Mutating a nanobody against a barstar domain

A tryptophan, set on a strand among loops rich in acidic residues, is the landmark of this site. The target is a barstar (barnase inhibitor) domain-containing protein from Pseudomonadota, possibly one domain of it, and the binder is a nanobody. All structures and binding effects here are predicted by a model, and none comes from experiment.

Target: MNLILENTNQVPYFTNMKLVFSALSISAADYDWYVSDIETNYSTNELSQDDNWISGENLSKFLEVNDIQFIWAVFSAFPRNYRSQIQCSPYIEGNPDYWCGKELLPQLSDALFEIACWDSSAIILVGLPPESEAAFTLRYPDTRSLISAAR

Starting nanobody: QVQLQESGGGLVQPGGSLRLSCAASGDTSNVVRYGWYRQAPGHQRELVAVKSSTGYIFYTESVKGRFTISRDNARKMVYLQMNSLKPEDTAVYYCNAKAPEPVGSRRTAVRYWGQGTQVTVSS

Modelled complex:
Amino acid sequence: MNLILENTNQVPYFTNMKLVFSALSISAADYDWYVSDIETNYSTNELSQDDNWISGENLSKFLEVNDIQFIWAVFSAFPRNYRSQIQCSPYIEGNPDYWCGKELLPQLSDALFEIACWDSSAIILVGLPPESEAAFTLRYPDTRSLISAAR
Amino acid sequence: QVQLQESGGGLVQPGGSLRLSCAASGDTSNVVRYGWYRQAPGHQRELVAVKSSTGYIFYTESVKGRFTISRDNARKMVYLQMNSLKPEDTAVYYCNAKAPEPVGSRRTAVRYWGQGTQVTVSS
Repeated sequence: MNLILENTNQVPYFTNMKLVFSALSISAADYDWYVSDIETNYSTNELSQDDNWISGENLSKFLEVNDIQFIWAVFSAFPRNYRSQIQCSPYIEGNPDYWCGKELLPQLSDALFEIACWDSSAIILVGLPPESEAAFTLRYPDTRSLISAAR
Repeated sequence: QVQLQESGGGLVQPGGSLRLSCAASGDTSNVVRYGWYRQAPGHQRELVAVKSSTGYIFYTESVKGRFTISRDNARKMVYLQMNSLKPEDTAVYYCNAKAPEPVGSRRTAVRYWGQGTQVTVSS
């Protein structure tokens, strides 16, 4: 089941990826990532705003030392050391597919799962492993199915 | 398909005000947000303000309370009102638009940029 967390006081602020990974009971370092459609609350030399690959180790290190909020972003998870040419970058801002009431798959067909940061006010989780889905819902009981948030 | 042209930059004293304008042309019907970015020499381009099609507005922390982004949809104009200007606001300011565009059977977001307008804050 695809999930959304929004409209809750269960988090100090949304789109804090350190807290999101903790709630999922996964480490960013367990995967490699393609990160796209990035907008953050401040700029840093340690994170490119261009759509690109980042290793799970580097993402984990970045999140350990930076308390940054993603206004927009799509994090596409892949096996460690996986790389490919991405022809059509995933995007979240203005993408009606997240809101159409249909069950969504990760925008990149080879991605294991997808995490999207929406407008600094929601986290959307697509195609999660069952154990991470359960962990996130247990940690944040206000979590809903993505289909139920159609609009 | 979207073209953006900034204007309104110039030289101003600290504490002064400027209003930047951005004229959008071409096929703007799918633009999902407009924003203002700035780049000082030797720095990365950074977000200043963005206004989404849902009406949500973000400002970078250093400009909150001083800058205001607004739109005039009828005239296809985006504005940045800059008050209480500081020397650290000196930069080239860029208007930006984001719109989904087709790539085969899928879509991806494309960002359109203007050529920029220089803002200089010095005594």

The landmark is the target's Trp72. Numbering is sequential along each chain, without an antibody scheme. Every mutation is in the binder, and each mutant is made from the running best and compared with it.

What does Pro100→Val/Ala109→Ser do, when both CDR3 residues rest against the target's Tyr91?

Prediction: The mutant scores far above the start and becomes the running best. Val100 keeps the Tyr91 contact, Ser109 grazes target Asp37 and Tyr91, and the binder's Arg33 and Val50 now meet Trp72. Losing proline may let the loop settle better, but neither mutation can be credited alone.

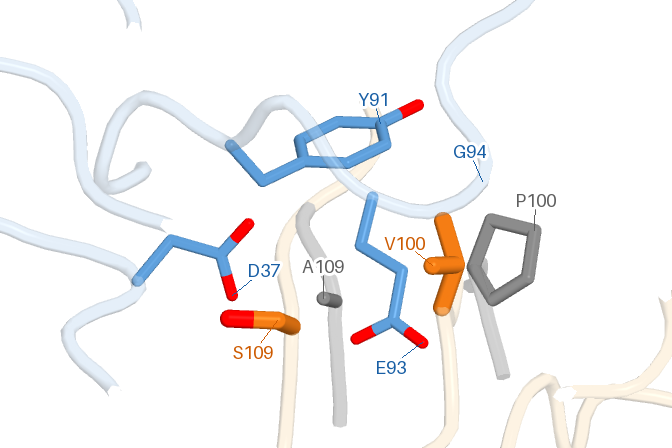
Pro100→Val/Ala109→Ser near target Asp37, Tyr91 and Glu93, with old side chains gray, new ones orange and target residues blue. Only one of the repeated predictions is pictured each time, with dashes for its possible hydrogen bonds; the discussion ignores those that don't recur across predictions.

In CDR1, Arg33 forms salt bridges with target Glu39 and Glu93 and lies against Trp72. In CDR3, Arg111 pairs with Glu39 and hydrogen-bonds to the target's Ile38 backbone. How does Arg33→Tyr/Arg111→Leu fare?

Prediction: The modelled interface deteriorates severely, and no reliable pose emerges. Removing two positive charges from an acidic patch is the likely cause.

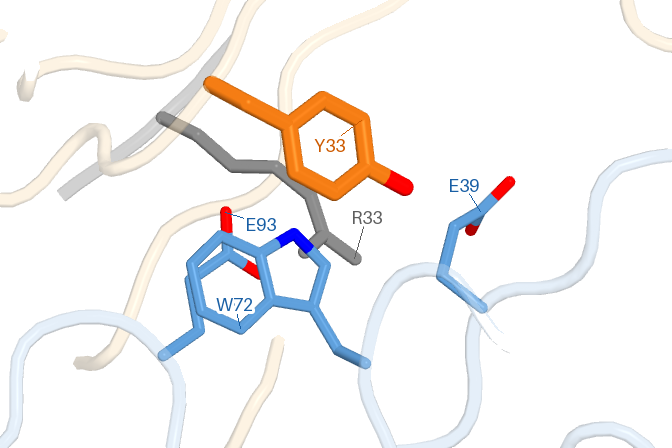
Arg33→Tyr near target Glu39, Trp72 and Glu93.

What about Phe58→Trp/Arg111→Tyr? Phe58, in CDR2, touches target Asn41 and Ile71, while Arg111 holds Glu39 and Ile38.

Prediction: Binding is far less likely, by the model, which cannot place the nanobody with confidence. Added bulk, lost charge or both could be responsible.

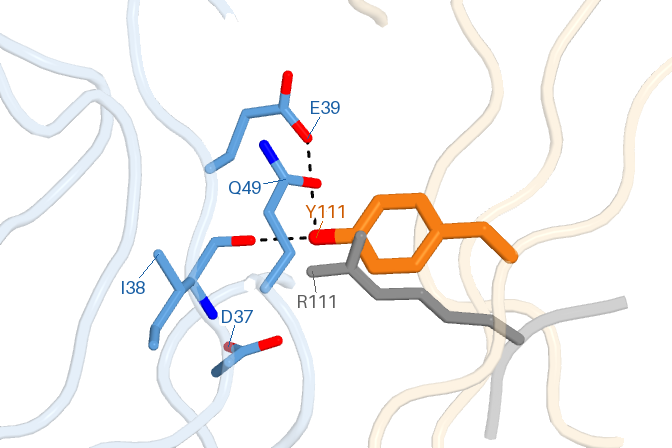
Arg111→Tyr near target Asp37, Ile38 and Glu39.

What happens with Arg33→Leu alone, at the residue bridging the target's Glu39 and Glu93?

Prediction: It scores far below the running best, with no dependable pose. Leucine could plausibly lie against Trp72, but it offers the glutamates no countercharge.

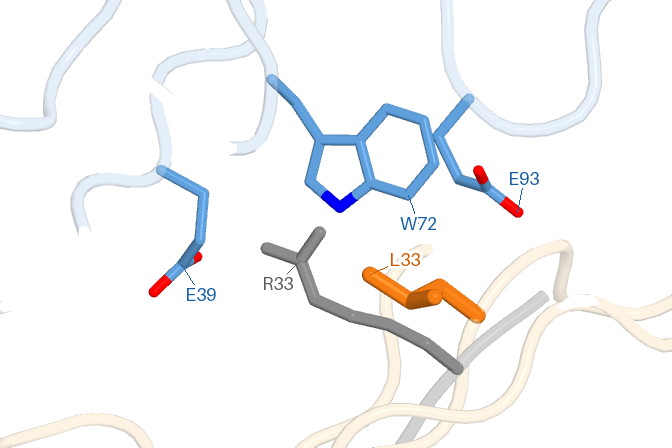
Arg33→Leu near target Glu39, Trp72 and Glu93.

And Arg111→Val alone, at the binder's link to Glu39 and the Ile38 backbone?

Prediction: This is predicted to impair binding greatly, leaving the pose uncertain. Valine's short, nonpolar side chain can make neither bond, which suggests that Arg111 is an anchor in its own right.

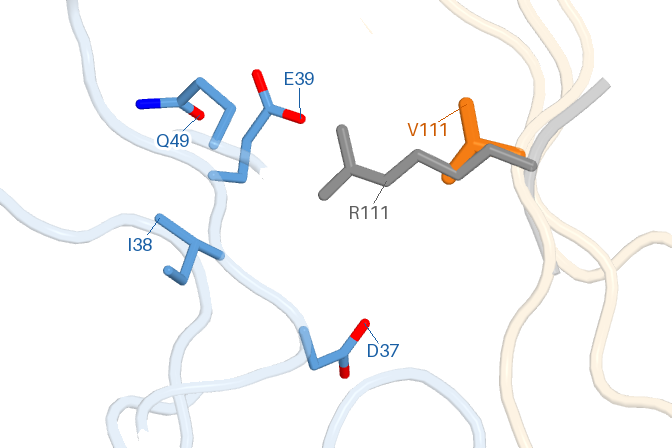
Arg111→Val near target Asp37, Ile38 and Glu39.

Where does Arg107→Val/Arg111→Lys lead? In CDR3, Arg107 leans on target Tyr91, and Arg111 binds Glu39 and Ile38.

Prediction: The mutant falls far below the running best and has no trustworthy pose. Lysine keeps the charge but lacks arginine's broad fan of hydrogen-bond donors. That may matter, although the mutation at 107 clouds the answer.

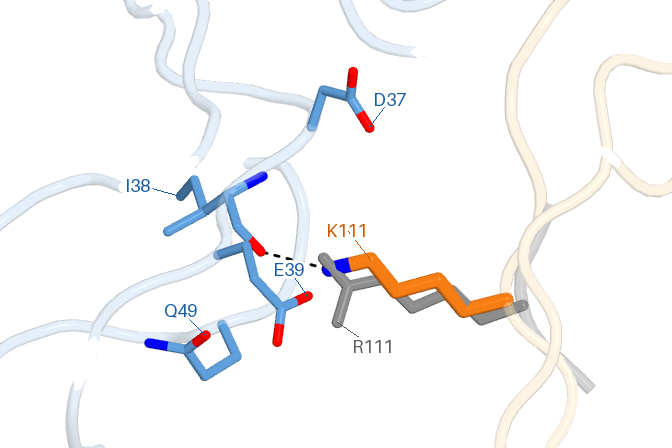
Arg111→Lys near target Asp37, Ile38 and Glu39.

Val32 in CDR1 touches target Glu93, and Val103 in CDR3 touches Cys88. What follows from Val32→Ala/Val103→Pro?

Prediction: It scores about level with the running best, which stays. Neither new residue keeps a lasting contact, and the pose shifts, with Arg33 trading Glu93 for Asp37 and the Ile38 backbone. The valine contacts seem dispensable, perhaps because new bonds compensate.

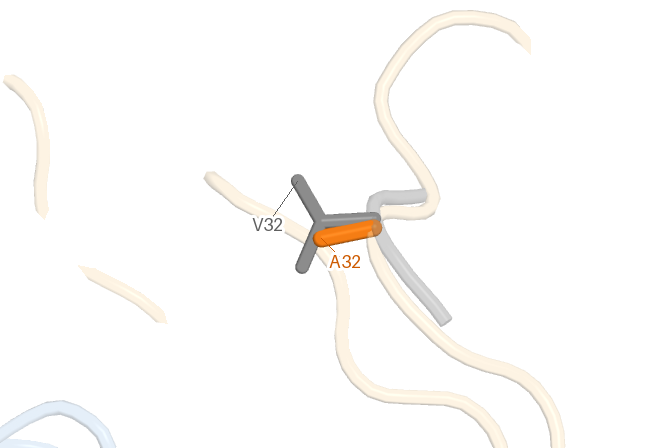
Val32→Ala, with the earlier binder overlaid on the mutant's pose.

How about Arg106→Gln/Arg111→Met, where CDR3's Arg106 rests on target Cys88 and Arg111 pairs with Glu39?

Prediction: The model finds binding much less likely and settles on no firm pose. Methionine is long but uncharged, so losing Arg111 could be explanation enough. The share of Gln106 is unknown.

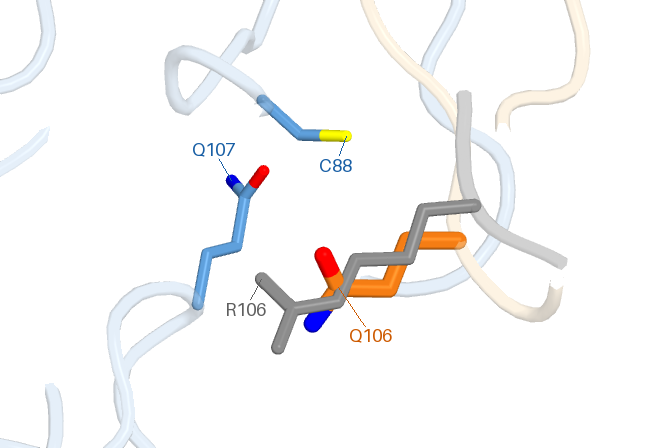
Arg106→Gln near target Cys88 and Gln107.

Ser109 only brushes the target's Asp37 and Tyr91. What does Ser109→Leu make of that spot?

Prediction: The modelled interface deteriorates. Leucine presses against both residues, but the binder's Arg111 loses its salt bridge to Glu39. Nonpolar bulk beside the acidic patch apparently costs more than the extra packing returns.

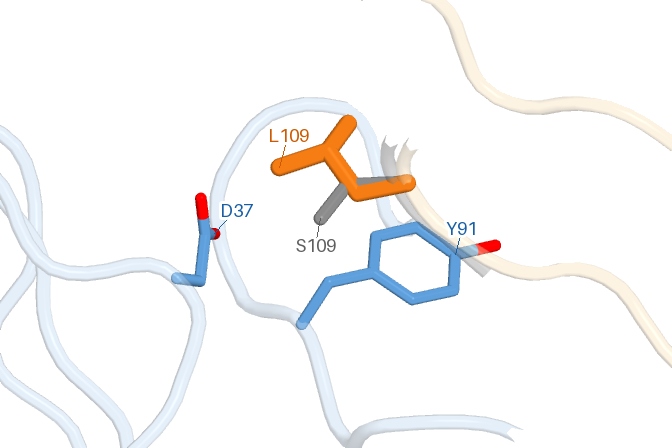
Ser109→Leu near target Asp37 and Tyr91.

In CDR2, Tyr56 lies against target Ile71, Trp72 and Asp119 and hydrogen-bonds to Ser120. What is the effect of Tyr56→Arg?

Prediction: The mutation is predicted to improve binding and joins the running best. Arg56 forms a salt bridge with Asp119 and a hydrogen bond to its backbone, while the binder's Ser52 gains contacts with Trp72 and Asp119. Pairing with the aspartate probably outweighs the lost aromatic packing.

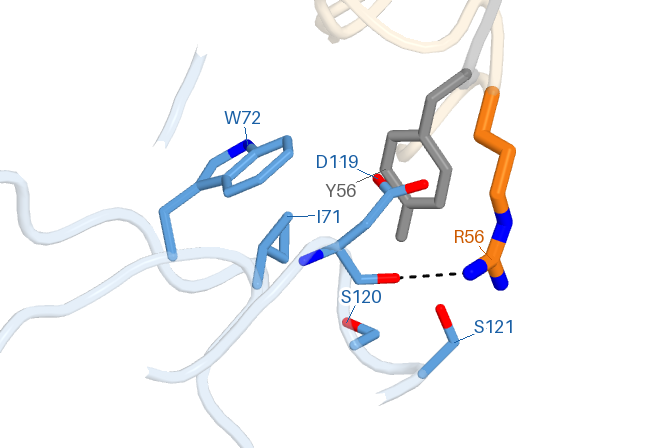
Tyr56→Arg near target Ile71, Trp72, Asp119 and Ser120.

Ser109 now sits against target Tyr91, and Arg111 still holds Glu39 and Ile38. What comes of Ser109→Trp/Arg111→Tyr?

Prediction: The mutant scores well below the running best, a large drop. Trp109 hydrogen-bonds to Asp37 and touches Tyr91 and Glu93, but Tyr111 finds no stable partner. The new contacts seem unable to replace the arginine, and their bulk may do harm too.

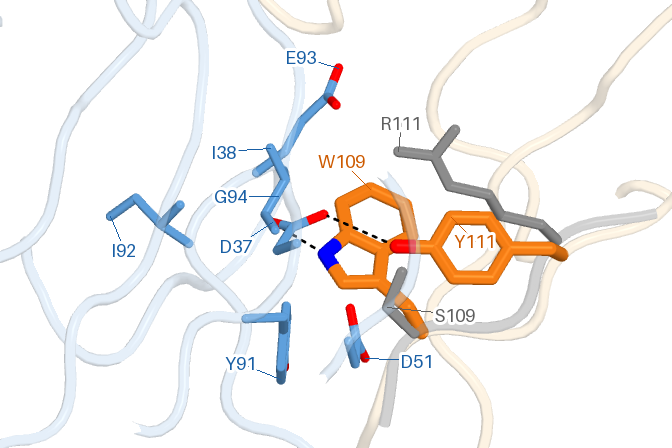
Ser109→Trp/Arg111→Tyr near target Asp37, Ile38, Tyr91 and Glu93.

With Arg56 in place, how does Arg33→Leu behave at the bridge between target Glu39 and Glu93?

Prediction: It is predicted to impair binding sharply. Leu33 fits against Trp72 and Glu93, but both salt bridges are gone. A charge added elsewhere apparently cannot stand in for this one.

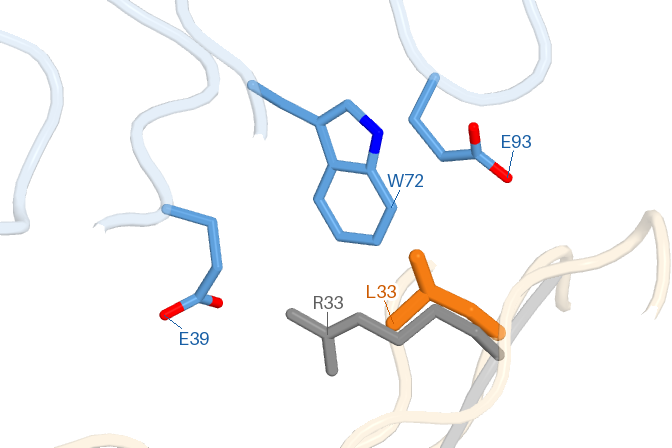
Arg33→Leu near target Glu39, Trp72 and Glu93.

What if the residue facing those same two glutamates stays positive, as in Arg33→Lys?

Prediction: The modelled interface deteriorates badly. The pose shifts, and Lys33 pairs with target Asp37 instead and touches Trp72. Charge alone seems insufficient, perhaps because arginine's wider tip is needed to span two carboxylates.

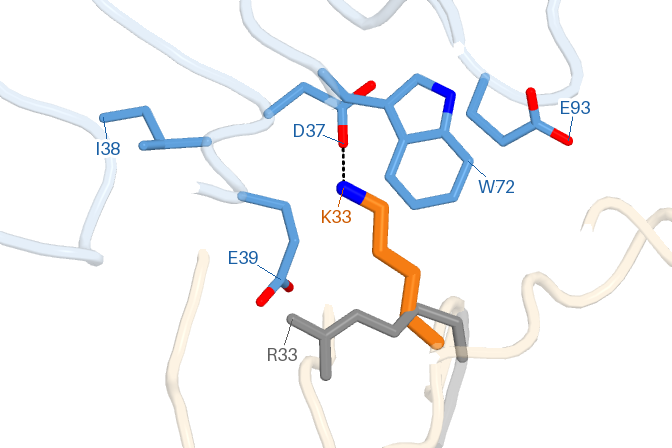
Arg33→Lys near target Asp37, Glu39, Trp72 and Glu93, with the earlier binder overlaid.

Val100 rests on the target's Tyr91. What does one more carbon do, in Val100→Leu?

Prediction: By the model, this mutant is far less likely to bind. Leu100 still touches Tyr91, but the nanobody shifts and its Arg33 leaves Glu93 for Asp37. Leucine may fit less well, though a similar swap by Arg33 was tolerated earlier, so the contacts do not fully explain the drop.

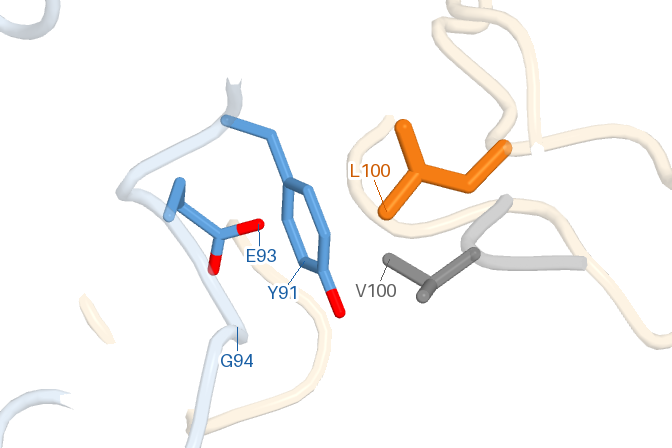
Val100→Leu near target Tyr91, Glu93 and Gly94.

How does Arg56→His/Val103→Arg turn out, given that Arg56 pairs with target Asp119 and Val103 touches Cys88?

Prediction: It lands far below the running best. In a shifted pose, His56 hydrogen-bonds to Asp119 without a salt bridge, and Arg103 holds nothing steadily. Histidine is mostly neutral, which probably contributes, but the two effects cannot be separated.

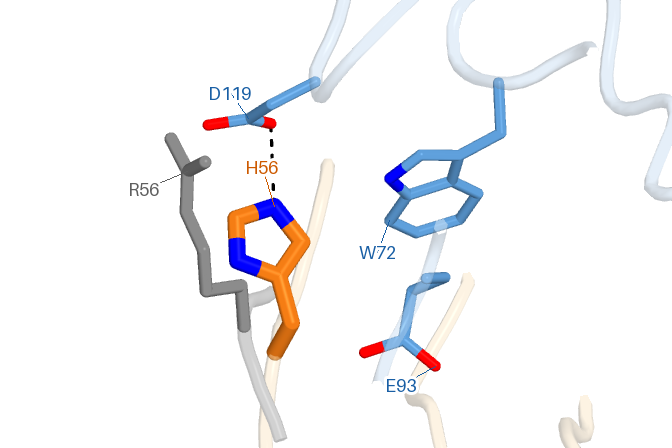
Arg56→His near target Trp72, Glu93 and Asp119, with the earlier binder overlaid.

And Arg56→Phe by itself, at the residue bonded to the side chain and backbone of target Asp119?

Prediction: Binding is predicted to be impaired. The pose moves, and Phe56 lies against Ile71, Trp72 and Asp119, much as tyrosine did. This supports the inference that the position gains more from charge than from a ring.

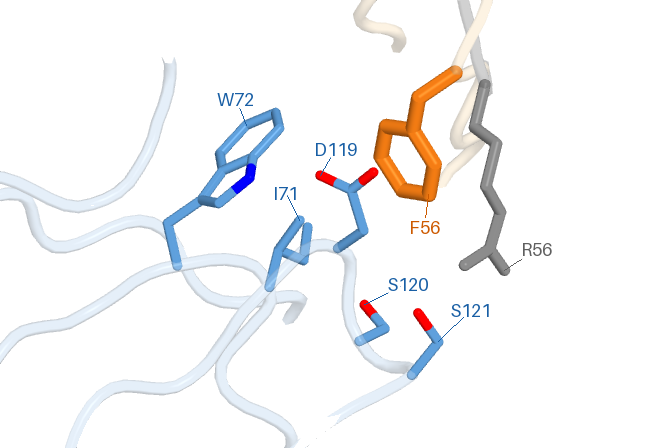
Arg56→Phe near target Ile71, Trp72 and Asp119.

In CDR2, Ser52 touches target Trp72 and hydrogen-bonds to Asp119, while Phe58 covers Ile71, Asp119 and Ser120. What does Ser52→Asp/Phe58→Asn bring?

Prediction: The modelled interface deteriorates greatly. Asp52 has no consistent contact, and Asn58 only grazes Asp119. Repulsion between the aspartates and loss of the ring's packing are both plausible causes.

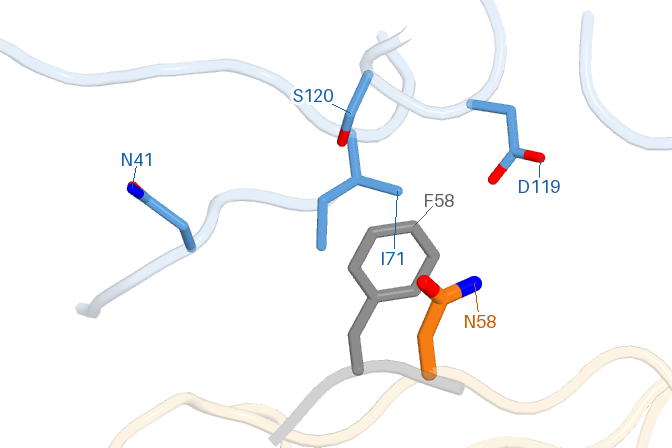
Phe58→Asn near target Asn41, Ile71, Asp119 and Ser120.

The best design overall carries Tyr56→Arg/Pro100→Val/Ala109→Ser. It scores far above the start, and its interface is predicted with confidence.

Final nanobody: QVQLQESGGGLVQPGGSLRLSCAASGDTSNVVRYGWYRQAPGHQRELVAVKSSTGRIFYTESVKGRFTISRDNARKMVYLQMNSLKPEDTAVYYCNAKAVEPVGSRRTSVRYWGQGTQVTVSS

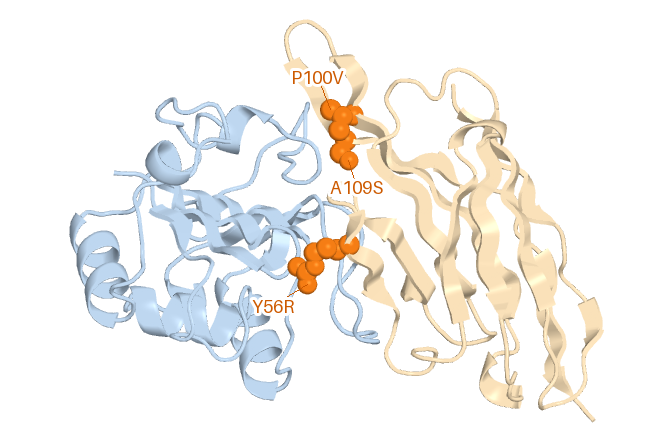
The final complex, with the target pale blue, the binder pale orange and side chains that differ from the start as orange spheres.

So what does this target want? The predictions favor arginines facing its acidic residues: the binder's Arg33 between Glu39 and Glu93, Arg111 at Glu39 and the Ile38 backbone, and Arg56 at Asp119. The binder's Lys98 also bridges Asp37 and Glu93, though no mutant tests it. Around these charges, the favored design has valine at 100 and a small serine at 109 against Tyr91, Ser52 beside Trp72 and Asp119, and Phe58 on Ile71.

The predictions argue against replacing those three arginines, even with lysine at 33, and against leucine at 100 or bulk at 109. Less certainly, since it comes only in a double mutant, they disfavor an acidic side chain at 52, beside the target's Asp119.